# A minibinder against a helix and strand of 3-oxoacyl-ACP synthase

A phenylalanine on a β-strand is the landmark of this site on 3-oxoacyl-ACP synthase from Fluviicola. Beside the strand runs a helix with two leucines and, further along, a glutamate and a lysine. All structures and binding effects described here are computed, and none has been measured.

Target sequence: MDKRTLFQLLTAGISEKITSLQADIADLQKGMTEDSKSSAGDKFETAREMAQQELVKLSKQLNEQHRLKSLLANQPIEHTLQVQPGSLVQTNKGLFLIGIPIGNNFFEGKKLTGIGLGAPLGQLLLHKKKADQVFFNNQQFIIEEIY

Starting binder, a 94-residue miniprotein: SRRRRVEELLRRFLEKMRRILRALAEAEEEEEEEDGDDDDGGDEVDILASESYEDADGKERVLFVHLTVLQGSESYAEIFRRFMRRVRRALRQL

In silico complex, binder last:
Amino acid sequence: MDKRTLFQLLTAGISEKITSLQADIADLQKGMTEDSKSSAGDKFETAREMAQQELVKLSKQLNEQHRLKSLLANQPIEHTLQVQPGSLVQTNKGLFLIGIPIGNNFFEGKKLTGIGLGAPLGQLLLHKKKADQVFFNNQQFIIEEIY
Amino acid sequence: SRRRRVEELLRRFLEKMRRILRALAEAEEEEEEEDGDDDDGGDEVDILASESYEDADGKERVLFVHLTVLQGSESYAEIFRRFMRRVRRALRQL
């Protein structure tokens, strides 16, 4: 699988997650409207407060997915000699997407881990070249390919 | 034919899903332990698949399918059913 196809797959996955979050938010908002019919007492206000907190949580998750989608769309596809943000790096310890913190993804029988630039491993790999090595958590990472 | 295209895509997604489930089962088996009654490792795991096909105009198109699962909480049969339901939904729109 080439890098362009992988980024399209990841983008489609983020888009599907956005759709799911939007549906969850709509369902939550509908429930809050229906629960506004009077149910006297503090229990109604507590349930409303919990629903509002969940709405904020889901909205934050939705915003993060939009941010990740834009971040991924703005990455260069072209091969580079050094690891930089957007680099897809094959190591002896796994396949990493640098600078896009999407976590563990399983595709085509493979595992991809998206790590942010703020993560220690991301910092260690940045600017490295093919055949370079880094040590992290008492393990040797050897850069086998940068796509 | 359209029907043949849909059946071939479904078969290819089935093969991919079987490989993905095997990989997930192997990973979870290695991590399975009885002292883990508290599961703060309930991180979301994303499952991604795509298949290319040629549309009626001869253009190459790509069909994407995605599923997010909570690691360790869903049975593999349920994950399989959820994934294939999404595949079938996508294929109906061809």
């Amino acid at each position: 699988m080439d890098k362009r196809t992988l980024f399209q797959l990841l983008t489609a996955g983020i888009s599907e997650k956005i759709t799911s979050l939007q549906a969850d938010i709509a369902d939550l908002q509908k429930g809050m409207t229906e629960d506004s019919k009077s149910s006297a007492g503090d229990k109604f206000e507590t349930a409303r407060e919990m629903a509002q907190q969940e709405l904020v949580k889901l909205s934050k998750q939705l915003n993060e997915q939009h941010r990740l989608k834009s971040l991924l769309a703005n990455q260069p596809i072209e091969h580079t000699l050094q690891v930089q943000p957007g680099s897809l790096v094959q190591t002896n310890k796994g396949l990493f997407l640098i600078g896009i913190p999407i976590g563990n993804n399983f595709f085509e029988g493979k595992k991809l881990t998206g790590i942010g630039l703020g993560a220690p491993l991301g910092q260690l790999l940045l600017h490295k070249k093919k055949a370079d090595q880094v040590f992290f958590n008492n393990q040797q990472f050897i850069i086998e390919e940068i796509y | 034919s359209r029907r043949r295209r849909v059946e071939e895509l479904l078969r290819r997604f089935l093969e991919k899903m079987r490989r993905i489930l095997r990989a997930l089962a192997e990973a979870e088996e290695e991590e399975e332990e009885e002292d883990g009654d508290d599961d703060d490792g309930g991180d979301e795991v994303d499952i991604l698949a795509s298949e290319s096909y040629e549309d009626a105009d001869g253009k190459e198109r790509v069909l994407f399918v995605h599923l997010t699962v909570l690691q360790g909480s869903e049975s593999y049969a349920e994950i399989f059913r959820r994934f294939m339901r999404r595949v079938r939904r996508a294929l109906r729109q061809l």

That phenylalanine is target F106. The binder's first strand pairs with the target's through backbone hydrogen bonds to N104 and F106, while its second strand lies against the target helix. Edits always name binder residues, and each mutant is compared with the incumbent, the best design so far.

## The leucine patch and the charged rim

L48D+F64R+I79F is predicted to diminish binding. In the incumbent, binder L48 packs against target L9, L10 and N105, binder F64 covers target Q8, L9 and A12, and I79 makes no lasting contact. The mutant has no reliable docked position. Two charges on a greasy patch are a plausible cause, though the three edits cannot be separated.

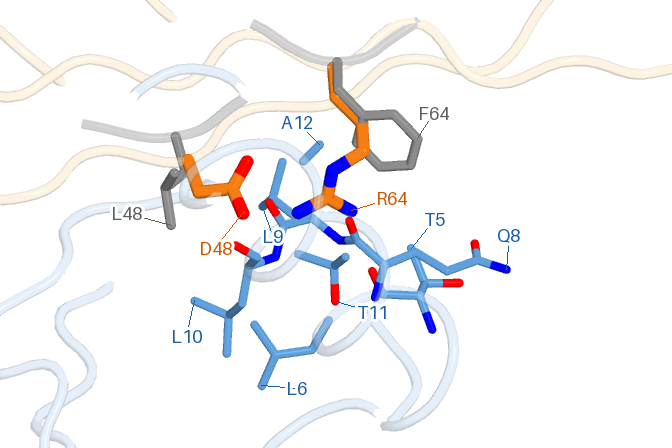
L48D and F64R, overlaid on the earlier pose near target L9, L10 and A12, with old side chains gray, new ones orange and target residues blue. Dashes in these pictures mark polar contacts in a single prediction; some don't hold up in repeat predictions, and the text doesn't count them.

K16R+L48T comes out behind in the prediction. Binder K16 forms a salt bridge with target E108, and arginine keeps that charge, yet the mutant finds no dependable pose. Threonine suits a strand but is shorter and more polar than leucine, so it may cover target L9 and L10 poorly.

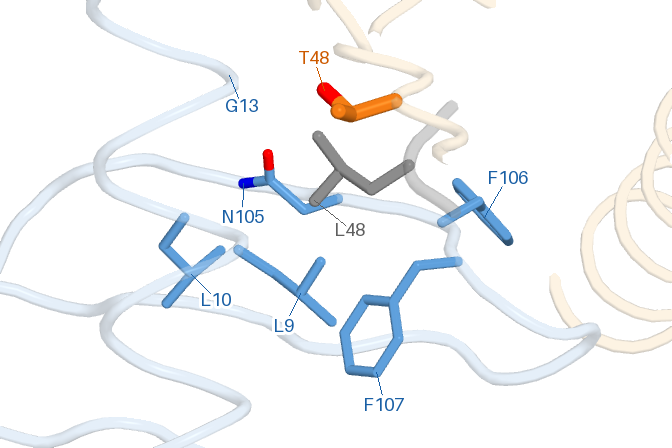
L48T beside target L9, L10, N105 and F106.

K16Y+R86N is predicted to be damaging. It removes the binder's positive charge from two salt bridges, K16 with target E108 and R86 with target E16. The model cannot place the mutant with confidence, and either loss could be responsible.

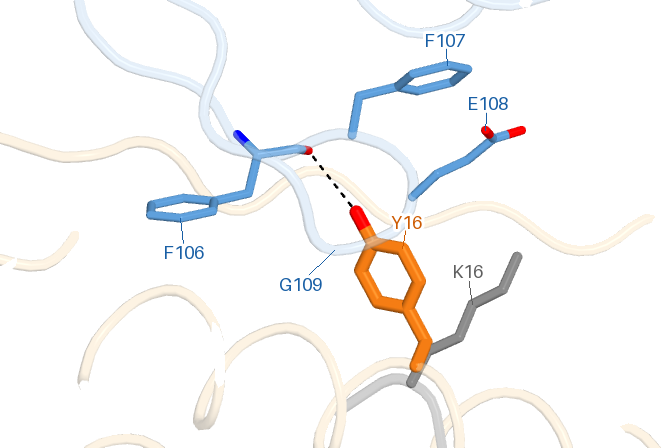
K16Y near target F107, E108 and G109.

## The paired strand and its neighbors

With E44L+V45P, predicted binding diminishes. Binder E44 only grazes target K17, while V45 rests on target F106; neither replacement has a trustworthy placement. Proline lacks a backbone NH and fits poorly within most strands, so it may distort the stretch that pairs with the target.

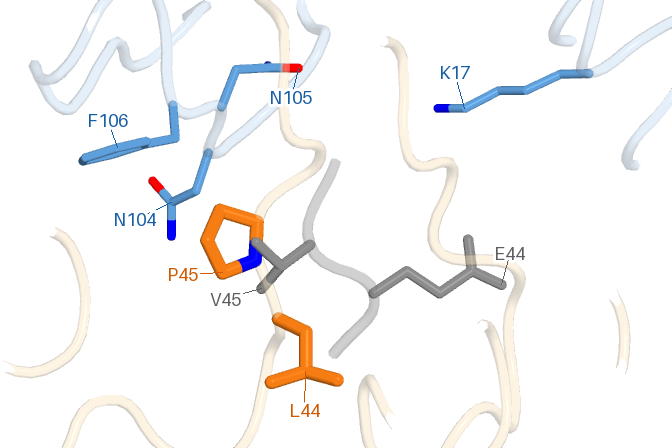
E44L and V45P near target K17, N104 and F106.

V45L+I47V also falls behind in the prediction. Binder V45 lies against target F106 and I47 just brushes it. The edits add a carbon at one position and remove one at the other, and the pose becomes uncertain. Both remain hydrophobic, which suggests that shape matters here.

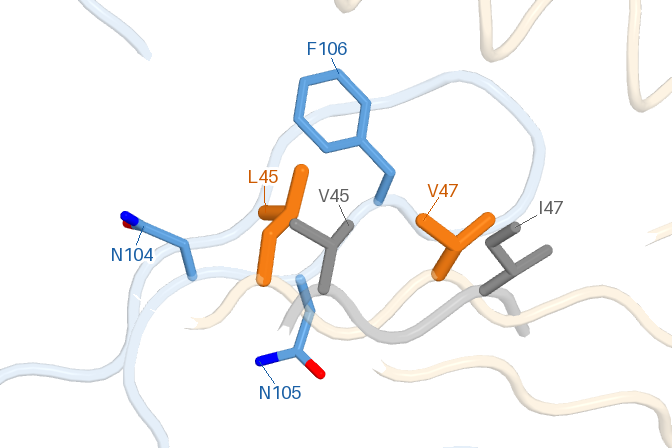
V45L and I47V beside target N104, N105 and F106.

The prediction for L24R+F64A is diminished binding, again without a settled pose. Binder L24 reaches target F106 from the first helix, and arginine would bring a charge to that ring. Alanine at 64 gives up most of the side chain covering target Q8, L9 and A12. Both plausibly cost nonpolar packing.

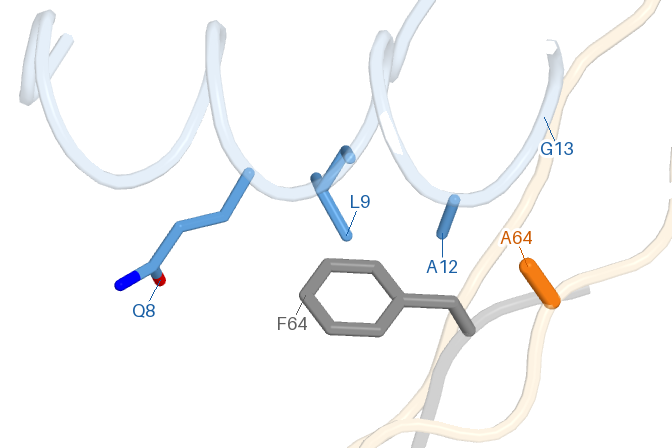
F64A opposite target Q8, L9, A12 and G13.

## The binder's first helix

E7R is predicted to boost binding and becomes the incumbent. Neither glutamate nor arginine at this position holds a contact with the target, so contacts do not explain the gain. An effect on overall charge or on the binder's own helix is possible.

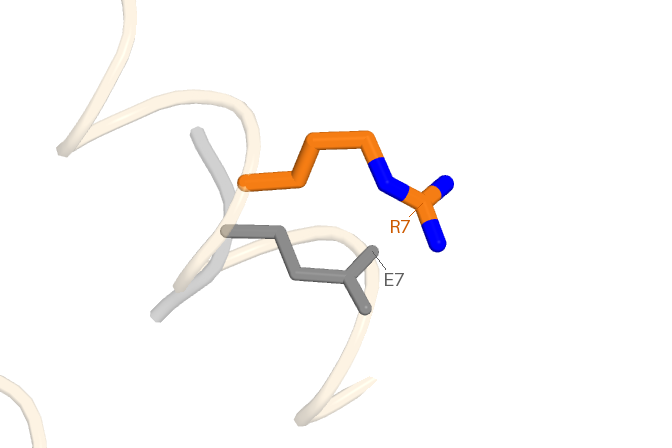
E7R, with no target residue close enough to be drawn.

## Across the target's helix and strand

D46T+H66P comes out ahead in the prediction, and both edits are kept. In the incumbent, binder D46 forms a salt bridge with target K17. Threonine, a good strand former, makes a hydrogen bond there instead and preserves the backbone bonds to target N104 and F106. Binder H66 lies on target G13, E16 and K17, whereas proline sits on A12, G13 and E16. Its compact ring may suit the flat surface left by alanine and glycine, but either edit could supply the gain.

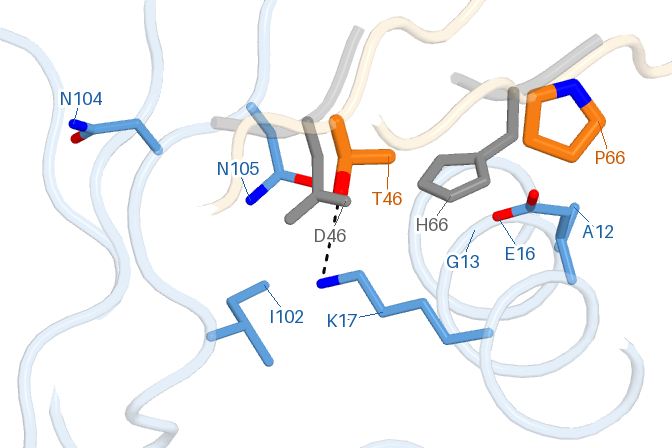
D46T and H66P near target A12, G13, E16, K17 and N104.

A25R+D40G+I47L is predicted to boost binding greatly, and all three edits carry forward. Binder positions 25 and 40 have no persistent target contact before or after. At 47, isoleucine's glancing touch on target F106 becomes real packing with leucine. Branching one carbon further from the backbone may fit the ring better, although no mutant tests this edit alone.

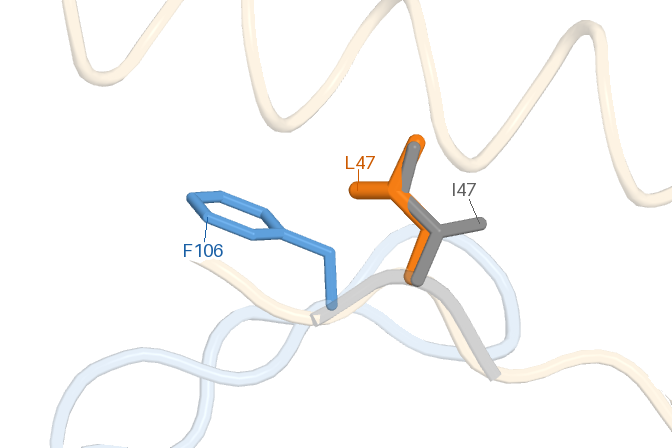
I47L beside target F106.

E44N+V45E+T68A lands far behind in the prediction, with no credible pose. In this incumbent, binder E44 forms a salt bridge with target K17, V45 packs against target N104 and F106, and T68 hydrogen-bonds to target E16. The edits remove the charge at 44 and the hydroxyl at 68 and put an acid beside an aromatic ring. Any of these could contribute.

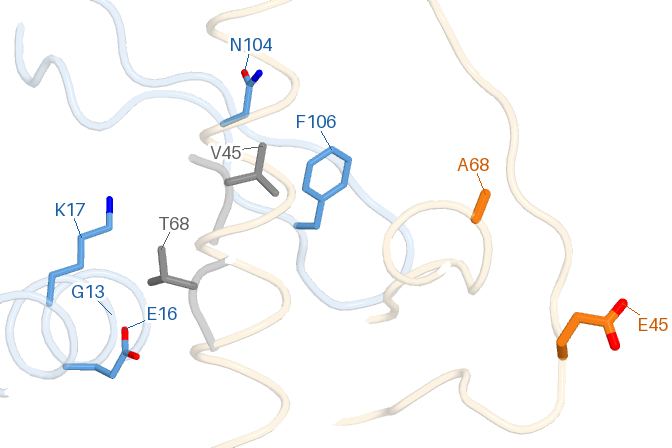
V45E and T68A, overlaid on the earlier pose near target E16, K17, N104 and F106.

## Around target F106

A27Q+A49S is predicted to be damaging. Glutamine at binder 27 keeps alanine's contact with target F106 and also reaches target K111. Serine at 49, like alanine, only skims target L9, and binder T46 picks up a hydrogen bond to target K17 that the incumbent's model lacks. The added contacts do not explain the loss, and they show that touching more of the target need not help.

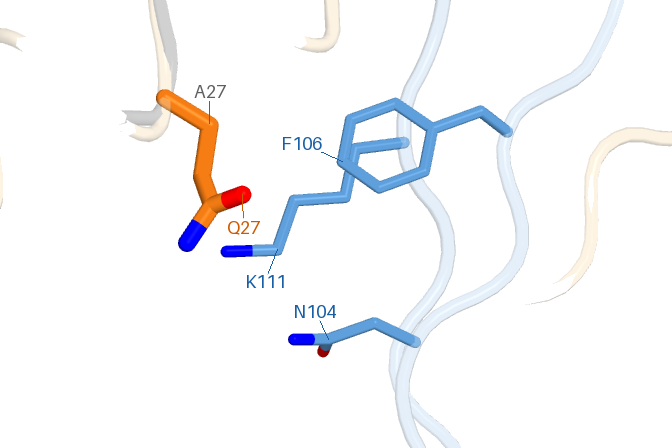
A27Q near target N104, F106 and K111.

V45A+L70R is predicted to be advantageous and becomes the incumbent. Alanine at binder 45 gives up valine's contact with target N104 but stays on F106. Position 70 makes no steady target contact as leucine or arginine. A small side chain may leave room for neighbors around the ring, though the benefit could equally come from L70R.

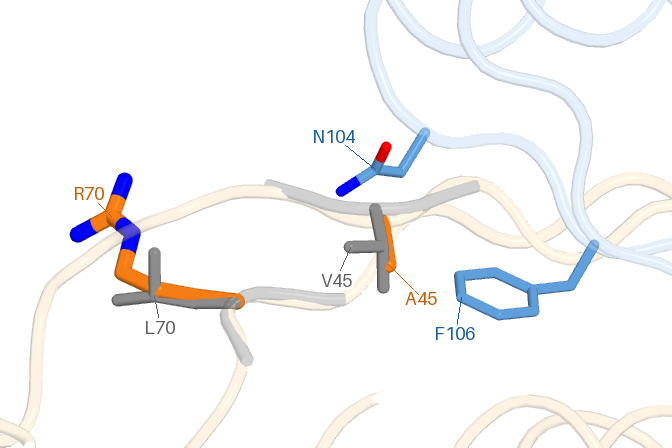
V45A and L70R, with target N104 and F106.

## The binder's body and second strand

M17L+V62T moves ahead in the prediction and is carried forward. Neither binder position keeps a target contact before or after, so the interface offers no direct explanation. Leucine favors helices and threonine favors strands, so the edits may support the binder's own fold.

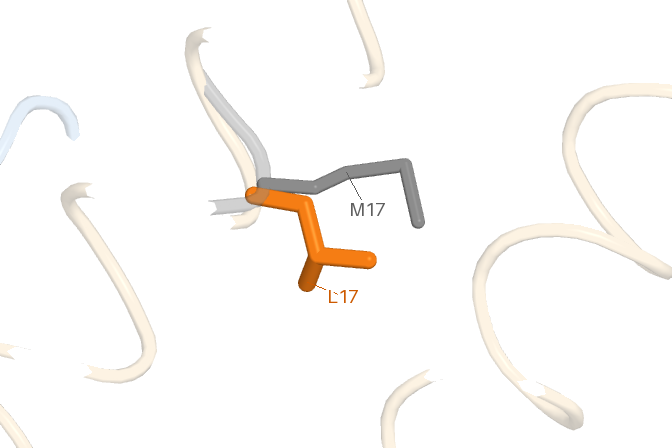
M17L, with no target residue within drawing range.

F64E is predicted to diminish binding sharply. Binder F64 covers target Q8, L9 and A12, whereas glutamate makes no stable contact and the binder adopts a different pose. This edit stands alone, so the loss belongs to position 64. A carboxylate is probably costly to bury against leucine and alanine.

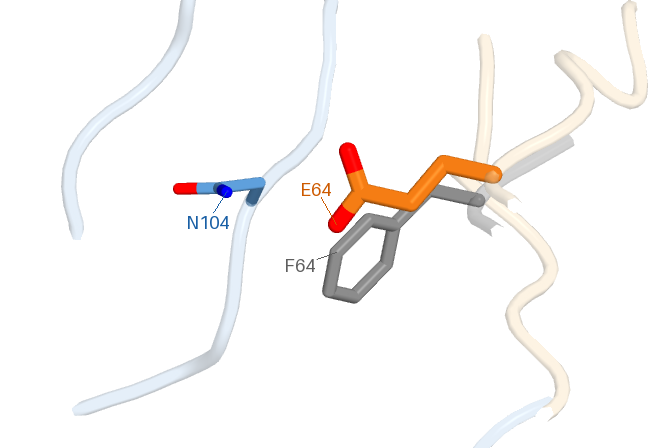
F64E, with the old binder overlaid on the new pose and target N104 drawn.

F64M+L67K comes out far behind in the prediction, with no convincing placement. Methionine is hydrophobic, but may lack the broad, rigid face that F64 presents to target Q8, L9 and A12. Binder L67 only brushes target E16, and lysine there could also disturb the fold, so the cause remains open.

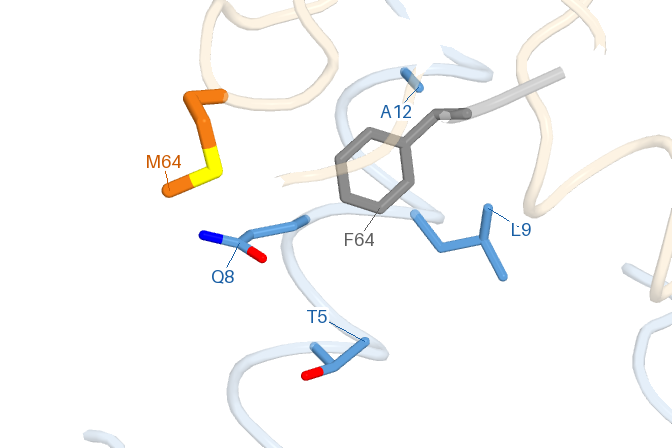
F64M, overlaid on the earlier pose near target T5, Q8, L9 and A12.

## The whole interface

The best design carries E7R+M17L+A25R+D40G+V45A+D46T+I47L+V62T+H66P+L70R. It comes out far ahead of the start in predicted binding, and its interface is modelled with confidence.

Final sequence: SRRRRVRELLRRFLEKLRRILRALREAEEEEEEEDGDDDGGGDEATLLASESYEDADGKERTLFVPLTVRQGSESYAEIFRRFMRRVRRALRQL

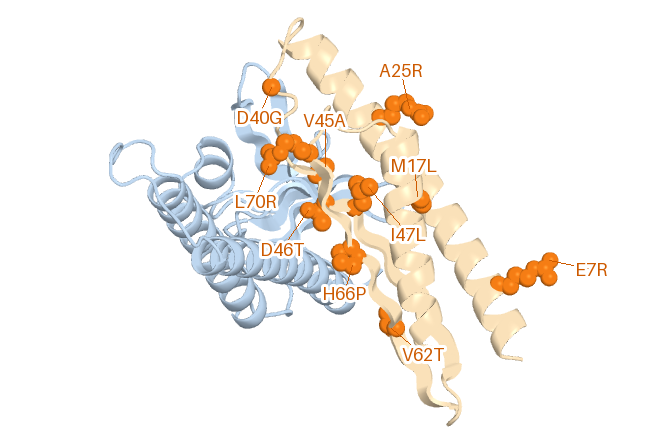
The final complex, with the target pale blue, the binder pale orange and side chains that differ from the start as orange spheres.

The predictions favor a binder that pairs a strand with target N104 and F106, using the backbones of T46 and L48, and surrounds the F106 ring with nonpolar side chains. Binder I20, L24, A27, A45 and L47 form that pocket, with small residues at 27 and 45 and leucine at 47.

On the target helix, they favor leucine at binder 48 against L9 and L10, an aromatic ring at 64 over Q8, L9 and A12, and a compact proline at 66 over A12 and G13. Polar partners belong at the charged end: binder E44 and T46 for target K17, and binder T68 and R86 for target E16.

Most of these preferences rest on combined edits, and the firmest is against glutamate at 64. More tentatively, the predictions advise against charges at 24, 45 or 48, proline in the paired strand, smaller or more flexible replacements for F64, and stripping away the partners of target E16 and K17.